# Antibody Fv designs against a Bacillus group-specific protein

Target, a Bacillus group-specific protein (possibly a single domain): MKLYFKDIHLGDISNANGDGFWMYGDINFTNNISDFKEFLNKMVDENNPSLDDVNPILLDENNWFVSKNDQLEGIGIPAVYFDSNEIEWRWR

Starting Fv, numbered sequentially along each chain: VH: EVKLQESGGGLVQPGGSMKLSCVASGFTFEYYSMSWVRQSPEKGLEWVAEIDPTTSGSATHYAESVKGKFIISRDDSKSRLYLQMNSLRAEDTGIYYCVLNFINPRGNSYWGQGTSVTVSS VL: DIQLTQSPAFMAASPGEKVTITCSVSSSINENRLHWYQQKSETSPKPWIYGTSNLASGVPVRFSGSGSGTSYSLTISSMEAEDAATYYCQQRSNIPYTFGGGTKLEIK

Structure prediction before any mutation:
Amino acid sequence: MKLYFKDIHLGDISNANGDGFWMYGDINFTNNISDFKEFLNKMVDENNPSLDDVNPILLDENNWFVSKNDQLEGIGIPAVYFDSNEIEWRWR
Amino acid sequence: EVKLQESGGGLVQPGGSMKLSCVASGFTFEYYSMSWVRQSPEKGLEWVAEIDPTTSGSATHYAESVKGKFIISRDDSKSRLYLQMNSLRAEDTGIYYCVLNFINPRGNSYWGQGTSVTVSS
Amino acid sequence: DIQLTQSPAFMAASPGEKVTITCSVSSSINENRLHWYQQKSETSPKPWIYGTSNLASGVPVRFSGSGSGTSYSLTISSMEAEDAATYYCQQRSNIPYTFGGGTKLEIK
């Protein structure tokens, strides 16, 4: 599986699994991730939950996808953990 | 700092109605799911209802015990969460907490101080 | 619905004692959906351990959590008087998000 923002490939997902509501897996990032890293870190930062200064296009879940058999499927905004290279998401 | 403050509790007769409110600050309210959880000596902690972020369509989810009786809603312009409680019974007695869960399933949570609801004749 | 059973319902421990509280889950869940709360009298539940093993901000390092599948635990390596409280587990794997019945821990 592959993570996308719009048509931008952000990473390759491996060991994907789900427990009904949530999907989770490991992620290997592309070079495109650098422009998204600050935002994605902020989304999982329990100490700074203010999103007032975030570009609203990043917060529009219609822009987030996971490809599955080369077909983009809509997701909610993913939770990405850069210190462990992990990703969690819900299907839209 | 995340702050959640509930209000609107009190004494109500069986069959009555009550509306709880929670005012929120310290986070961008419209981007987070919000929940109500209640606590009673007899049943302990019970998740009651949840409303999704407005940016995700504000879908509502209910515990079976309150489905059809309670209505969760939100007003993002006021950073407020509501719980309309109808057809109240003694078993609905408890402390009602406003809860923020993060969007990820491993995330932490924030709880208000609670508001007391007593359903008694 | 996913049921959580805590054991013991009540216990007392002397200062310095190791304490273990268990939470059994009626069906297997991902351990990062299992959370613990501490509650003292007259206060709301406080997040204590999230995702099985991550300490919430300000939680002393004598606390730890572990488990997977259907069996989870909260451990205090050395009991202190301030640890006397009721502890609850919660699953957030599927709605309704359910809680355990609680374990009331007292200091001897």

All structures and binding outcomes here were computed rather than measured.

## Design 1

Glutamate went in place of heavy Tyr31, which rested against target Leu51 and Leu59, and lysine in place of light Arg33, which paired with target Asp19 and Glu88 and touched Trp22. The design ranked worse than the starting template. No reliable pose emerged, so the cause is uncertain, though a carboxylate should suit leucines poorly.

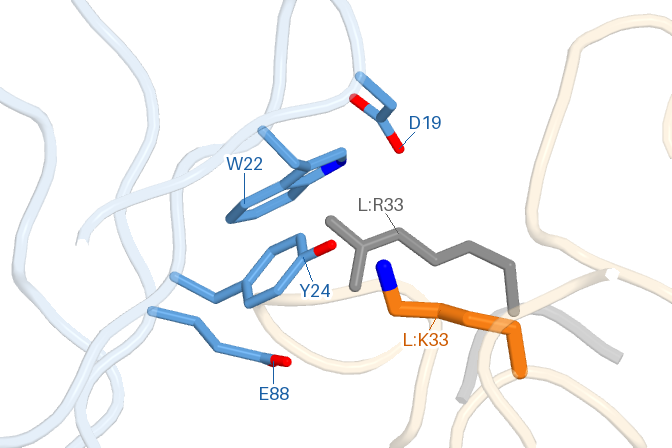
Lysine (new, orange) in place of light Arg33 (old, gray), with target Asp19, Trp22 and Glu88 (blue). Each close-up shows one of several predicted models, with close polar atoms joined by dashes; some don't hold up in repeat predictions, and the text doesn't count them.

## Design 2

Tyrosine went in place of heavy Ser56, hydrogen-bonded to target Glu61, and arginine in place of light Asn94, which grazed target Asp19 and Phe21. The modelled interface improved greatly, and this became the template. Tyr56 lay against target Gly76 and Arg90, while Arg94 took over the Asp19 salt bridge from light Arg33. Either the added ring surface or the new pairing could explain the gain.

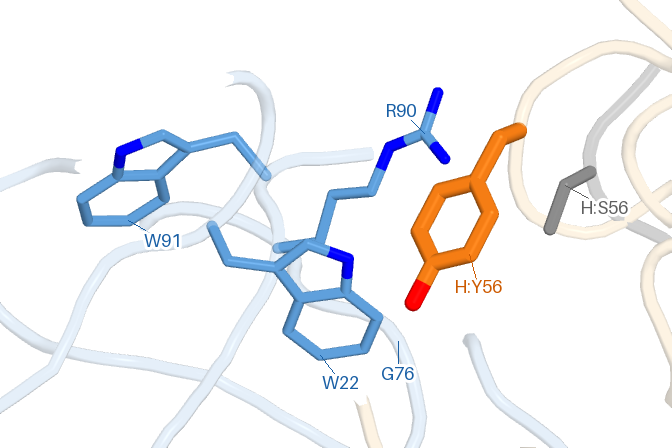
Tyrosine in place of heavy Ser56 near target Trp22, Gly76 and Arg90, with the old binder superimposed on the new pose.

## Design 3

This design had alanine in place of light Ser93, hydrogen-bonded to target Asp19, and tyrosine in place of light Ile95, which touched target Phe21. It was predicted to be strongly deleterious. Tyr95 still met Phe21, but Ala93 lacked the bonding hydroxyl, a plausible cost alongside the loss of heavy Asn104's contacts with target Val44 and Glu46.

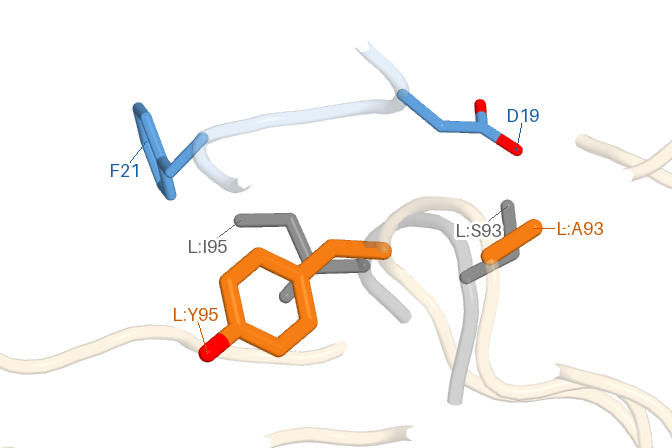
Alanine and tyrosine in place of light Ser93 and Ile95, with target Asp19 and Phe21.

## Design 4

Phenylalanine went in place of heavy Tyr31, beside target Leu51 and Leu59, and arginine in place of heavy Asn104, which touched target Val44 and hydrogen-bonded to Glu46 and Tyr81. The pair ranked worse. Phe31 kept both leucines. Arg104 reached target Ala79 and the Val44 backbone but gave up the earlier hydrogen bonds, perhaps a poor trade.

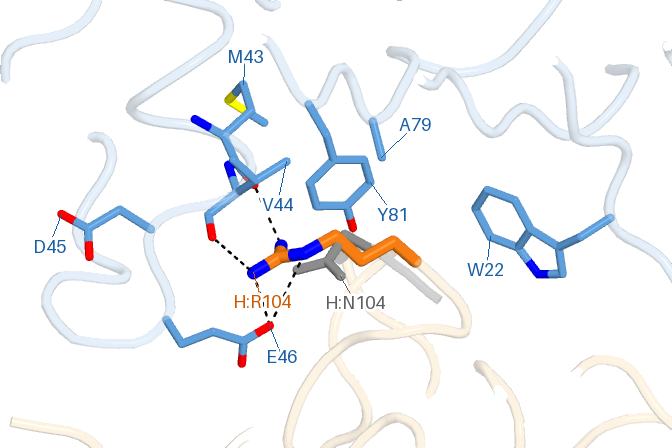
Arginine in place of heavy Asn104, with target Val44, Glu46, Ala79 and Tyr81.

## Design 5

Tryptophan went in place of heavy Tyr32, which touched target Pro49 and bonded to its backbone, and glutamate in place of heavy Asp52, paired with target Arg90. The modelled interface deteriorated. Trp32 stayed against Pro49 without the hydrogen bond. Glu52 kept the salt bridge, though its extra length may have disturbed neighbouring contacts.

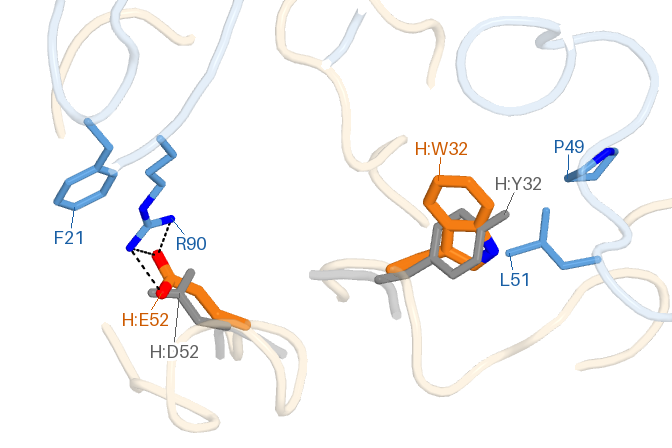
Tryptophan and glutamate in place of heavy Tyr32 and Asp52, with target Pro49 and Arg90.

## Design 6

Leucine went in place of heavy Gly26, which skimmed target Pro49 and Ser50, and isoleucine in place of heavy Arg106, which lay against target Tyr81 and paired with Glu86 and Glu88. The changes were predicted to impair binding severely. Leu26 found no lasting partner, and Ile106 only brushed the target. Leaving the glutamates without their positive partner probably hurt.

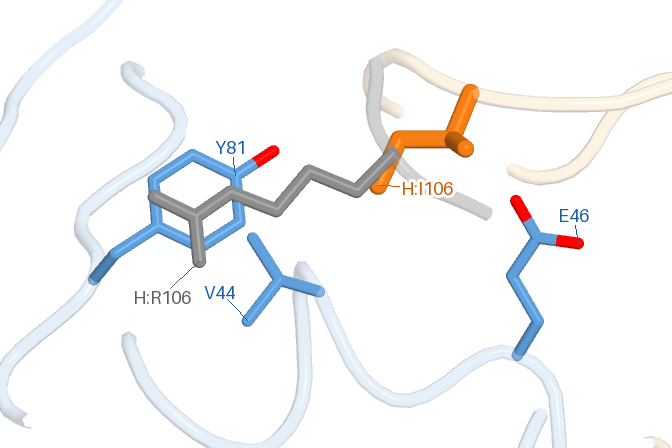
Isoleucine in place of heavy Arg106 near target Val44, Glu46 and Tyr81, with the old binder superimposed on the new pose.

## Design 7

This design had aspartate in place of heavy Tyr56, against target Gly76 and Arg90, and threonine in place of light framework Tyr50, against target Glu46. It ranked far worse. Thr50 fell out of contact, while Asp56 lost the ring's packing and sat near target Glu61, where repulsion was likely.

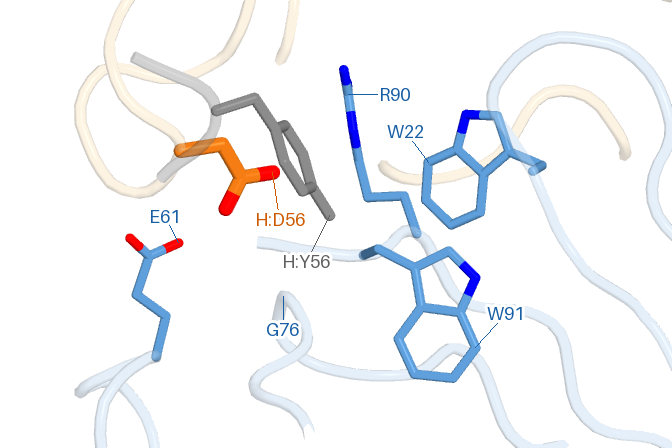
Aspartate in place of heavy Tyr56, with target Glu61, Gly76 and Arg90.

## Design 8

Leucines went in place of heavy Phe102, which touched target Asp45, Glu46 and Pro49, and heavy Ile103, which touched target Met43. The pair was predicted to be neutral. Leu102 kept only Glu46, and Leu103 sat loosely near target Trp22, Met43 and Leu51. The thinner contacts do not explain the unchanged ranking.

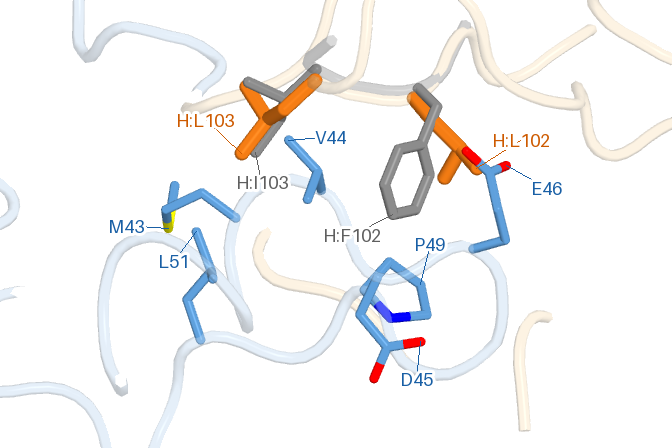
Leucines in place of heavy Phe102 and Ile103, with target Met43, Glu46 and Pro49.

## Design 9

Phenylalanine went in place of heavy Arg106, paired with target Glu86 and Glu88, and glutamine in place of light Arg94, paired with target Asp19. By the model, this design was far less likely to bind. Its pose was too uncertain to interpret, but removing both positive charges from an acidic surface was a plausible cause.

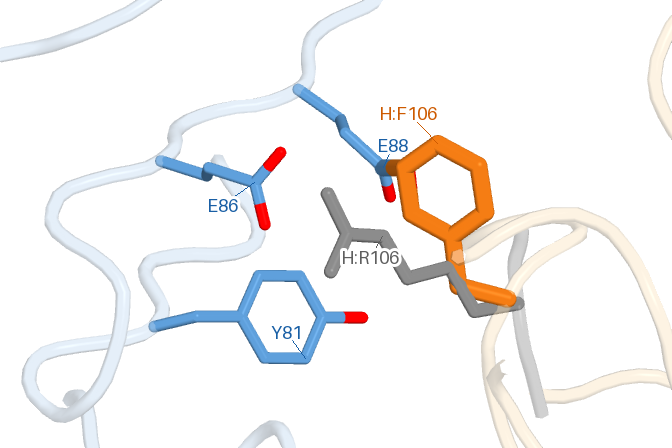
Phenylalanine in place of heavy Arg106, with target Tyr81, Glu86 and Glu88.

## Design 10

Tyrosine went in place of heavy Asp52, paired with target Arg90, and glutamate in place of heavy Thr55, which touched target Glu61 and Arg92. The modelled interface deteriorated sharply. Tyr52 met Arg90 without a salt bridge, and Glu55 brought negative charge close to Glu61. Both probably weakened the electrostatic match.

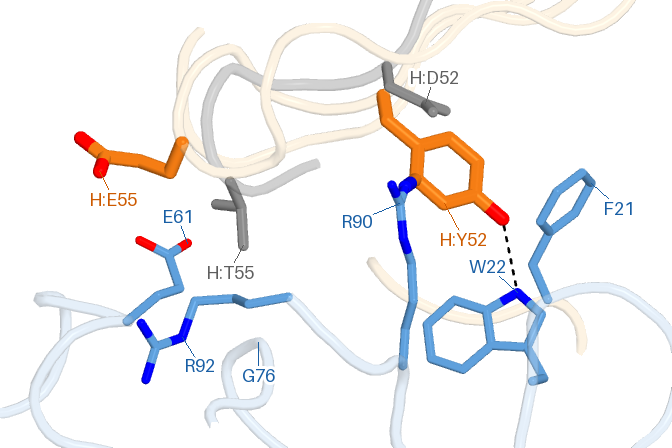
Tyrosine and glutamate in place of heavy Asp52 and Thr55, with target Glu61, Arg90 and Arg92.

## Design 11

This design had methionine in place of heavy Thr55, beside target Glu61 and Arg92, and tyrosine in place of light Arg33, paired with target Glu88. It was predicted to improve binding and became the template. Met55 reached target Gly76 and Ile77 while keeping Glu61, and Tyr33 lay against target Asp19 and hydrogen-bonded to Glu88. Broader packing may have outweighed the lost salt bridge, though neither change was tested alone.

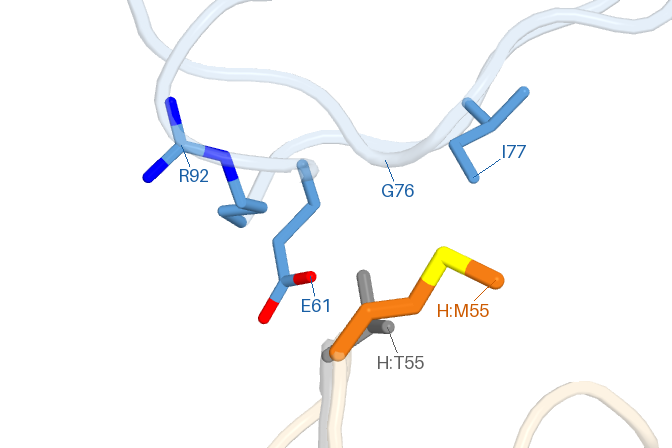
Methionine in place of heavy Thr55, with target Glu61, Gly76, Ile77 and Arg92.

## Design 12

Tryptophan went in place of heavy Tyr32, bonded to the target Pro49 backbone, and threonine in place of light Tyr50, against target Glu46. The ranking was essentially unchanged. Trp32 leaned on Pro49, and Thr50 again lost contact. This tolerance pointed toward heavy Glu52 and Asp56 as the liabilities in designs 5 and 7, although the template had since changed.

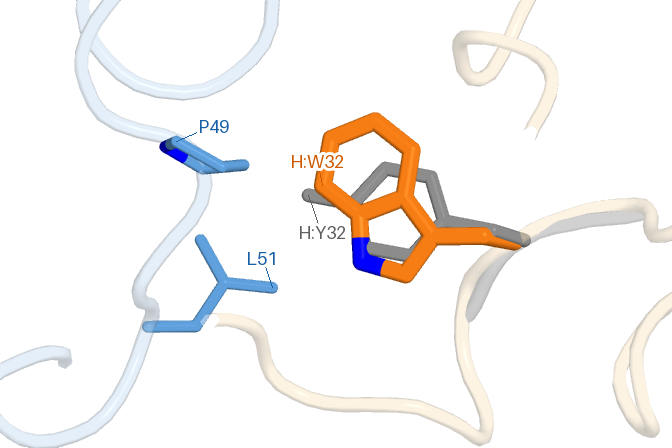
Tryptophan in place of heavy Tyr32, with target Pro49 and Leu51.

## Design 13

Tyrosine went in place of heavy Phe27, against target Pro49, and glycine in place of light Arg94, paired with target Asp19. The changes were predicted to be deleterious. Tyr27 kept Pro49, whereas Gly94 offered Asp19 nothing, making the missing side chain the likelier cause.

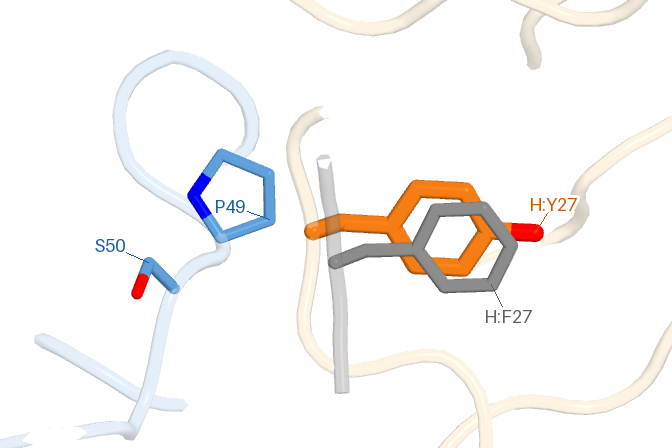
Tyrosine in place of heavy Phe27, with target Pro49 and Ser50.

## Design 14

Tyrosine went in place of heavy Asn104, which touched target Trp22 and Ala79 and hydrogen-bonded to Tyr81 and Glu88, and histidine in place of light Asn32, which grazed target Glu86 and Glu88. The design ranked about level with the template. His32 stayed peripheral. Tyr104 spread across target Met43, Val44 and Ala79 and bonded to the Ile77 and Pro78 backbone, perhaps just offsetting the hydrogen bonds it surrendered.

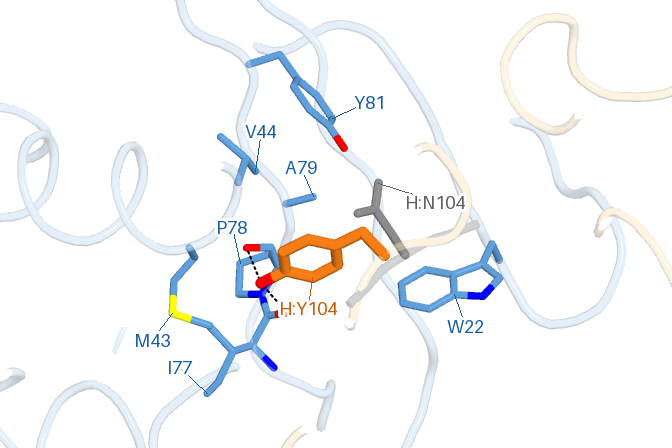
Tyrosine in place of heavy Asn104, with target Trp22, Met43, Ile77, Pro78 and Ala79.

## Design 15

This design had phenylalanine in place of heavy Ile103, against target Met43 and Ala79, and tyrosine in place of light Arg94, paired with target Asp19. The predicted effect was neutral. Phe103 extended to target Ile77 and Pro78, while Tyr94 touched and hydrogen-bonded to Asp19, suggesting that an uncharged donor could stand in for arginine there.

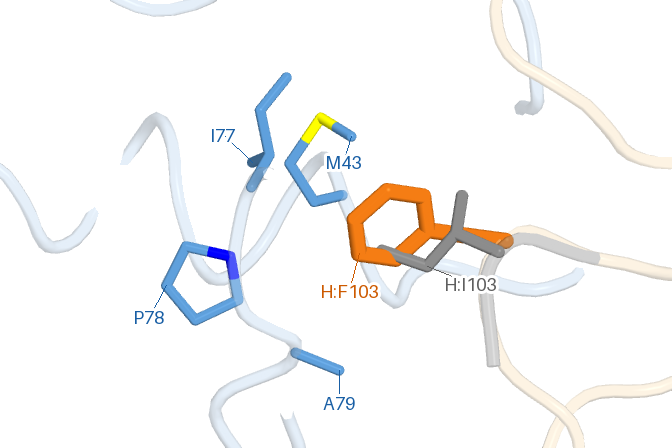
Phenylalanine in place of heavy Ile103, with target Met43, Ile77, Pro78 and Ala79.

## Design 16

Phenylalanines went in place of heavy Arg106, which touched target Tyr81 and Glu88 and paired with Glu86, and heavy Tyr110, bonded to the target Glu46 backbone. The design ranked far worse. Both rings kept contact, but the salt bridge and hydrogen bond vanished. Every design lacking Arg106 fared badly, implicating its charge, although each carried a second change.

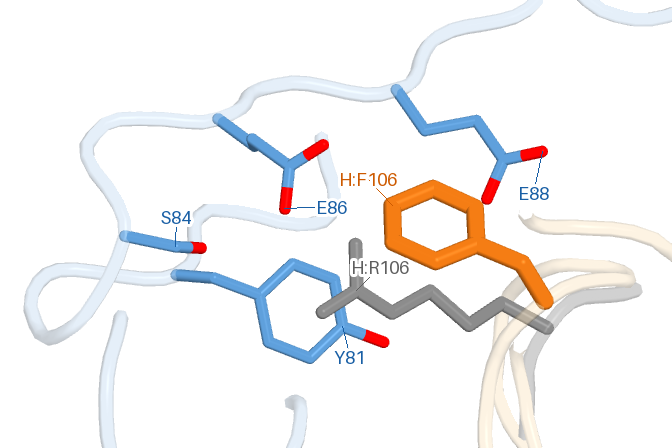
Phenylalanine in place of heavy Arg106, with target Tyr81, Ser84, Glu86 and Glu88.

## Design 17

Leucine went in place of heavy Ile103, against target Met43 and Ala79, and serine in place of heavy Gly107, which brushed target Glu46. The pair was predicted to be beneficial and became the template. Neither position gained a partner, so local contacts did not explain the result. A small shift in pose may have helped, as heavy Arg106 regained its salt bridge with target Glu88 and heavy Thr28 bonded to the target Pro49 backbone.

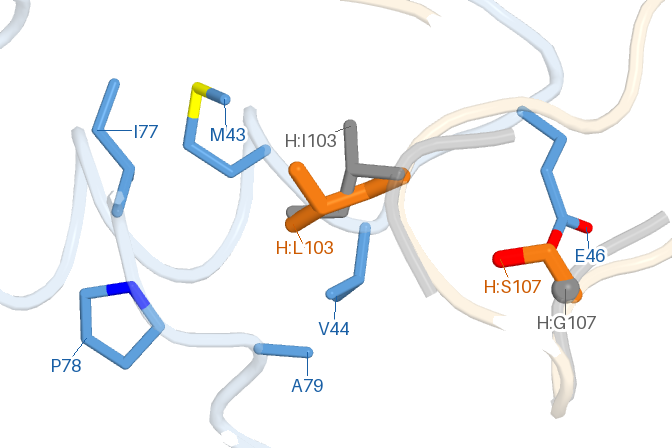
Leucine and serine in place of heavy Ile103 and Gly107, with target Met43, Glu46 and Ala79.

## The best design and what the predictions favor

Design 17 was the overall best: VH: EVKLQESGGGLVQPGGSMKLSCVASGFTFEYYSMSWVRQSPEKGLEWVAEIDPTMYGSATHYAESVKGKFIISRDDSKSRLYLQMNSLRAEDTGIYYCVLNFLNPRSNSYWGQGTSVTVSS VL: DIQLTQSPAFMAASPGEKVTITCSVSSSINENYLHWYQQKSETSPKPWIYGTSNLASGVPVRFSGSGSGTSYSLTISSMEAEDAATYYCQQRSRIPYTFGGGTKLEIK

It carried heavy Met55, Tyr56, Leu103 and Ser107 with light Tyr33 and Arg94, had a confidently modelled interface, and ranked far better than the start.

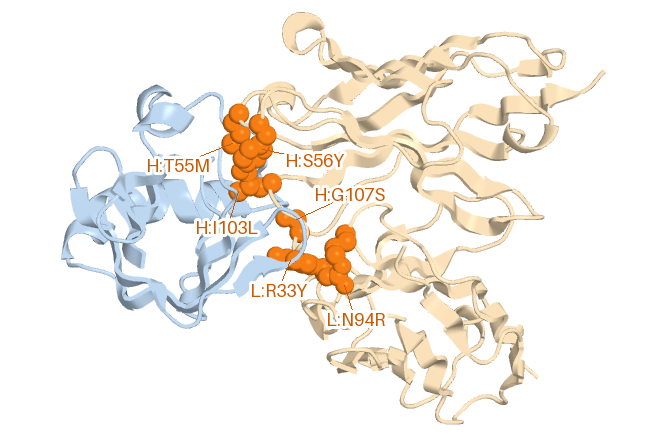
The final complex, with the target pale blue, the binder pale orange and side chains differing from the start as orange spheres.

Because changes came in pairs, single-position lessons remain inferences. The predictions favored serving the target's acidic residues: heavy Arg106 for Glu86 and Glu88, light Tyr33 beside Glu88, and hydrogen-bond donors at light 93 and 94 for Asp19. Target Arg90 was best matched by the short, acidic heavy Asp52.

They also favored large, uncharged side chains at heavy 55 and 56 over target Gly76 and Ile77, and a hydrophobic residue at heavy 103 against target Met43 and Ala79. Aromatics at heavy 27, 31 and 32 covered target Pro49, Leu51 and Leu59. Heavy 104 accepted asparagine or tyrosine, while light Tyr50 appeared dispensable.

The predictions argued against acidic side chains near target Glu61 or the leucine patch, hydrophobic replacements for heavy Arg106, and stripping target Asp19 of its polar partners.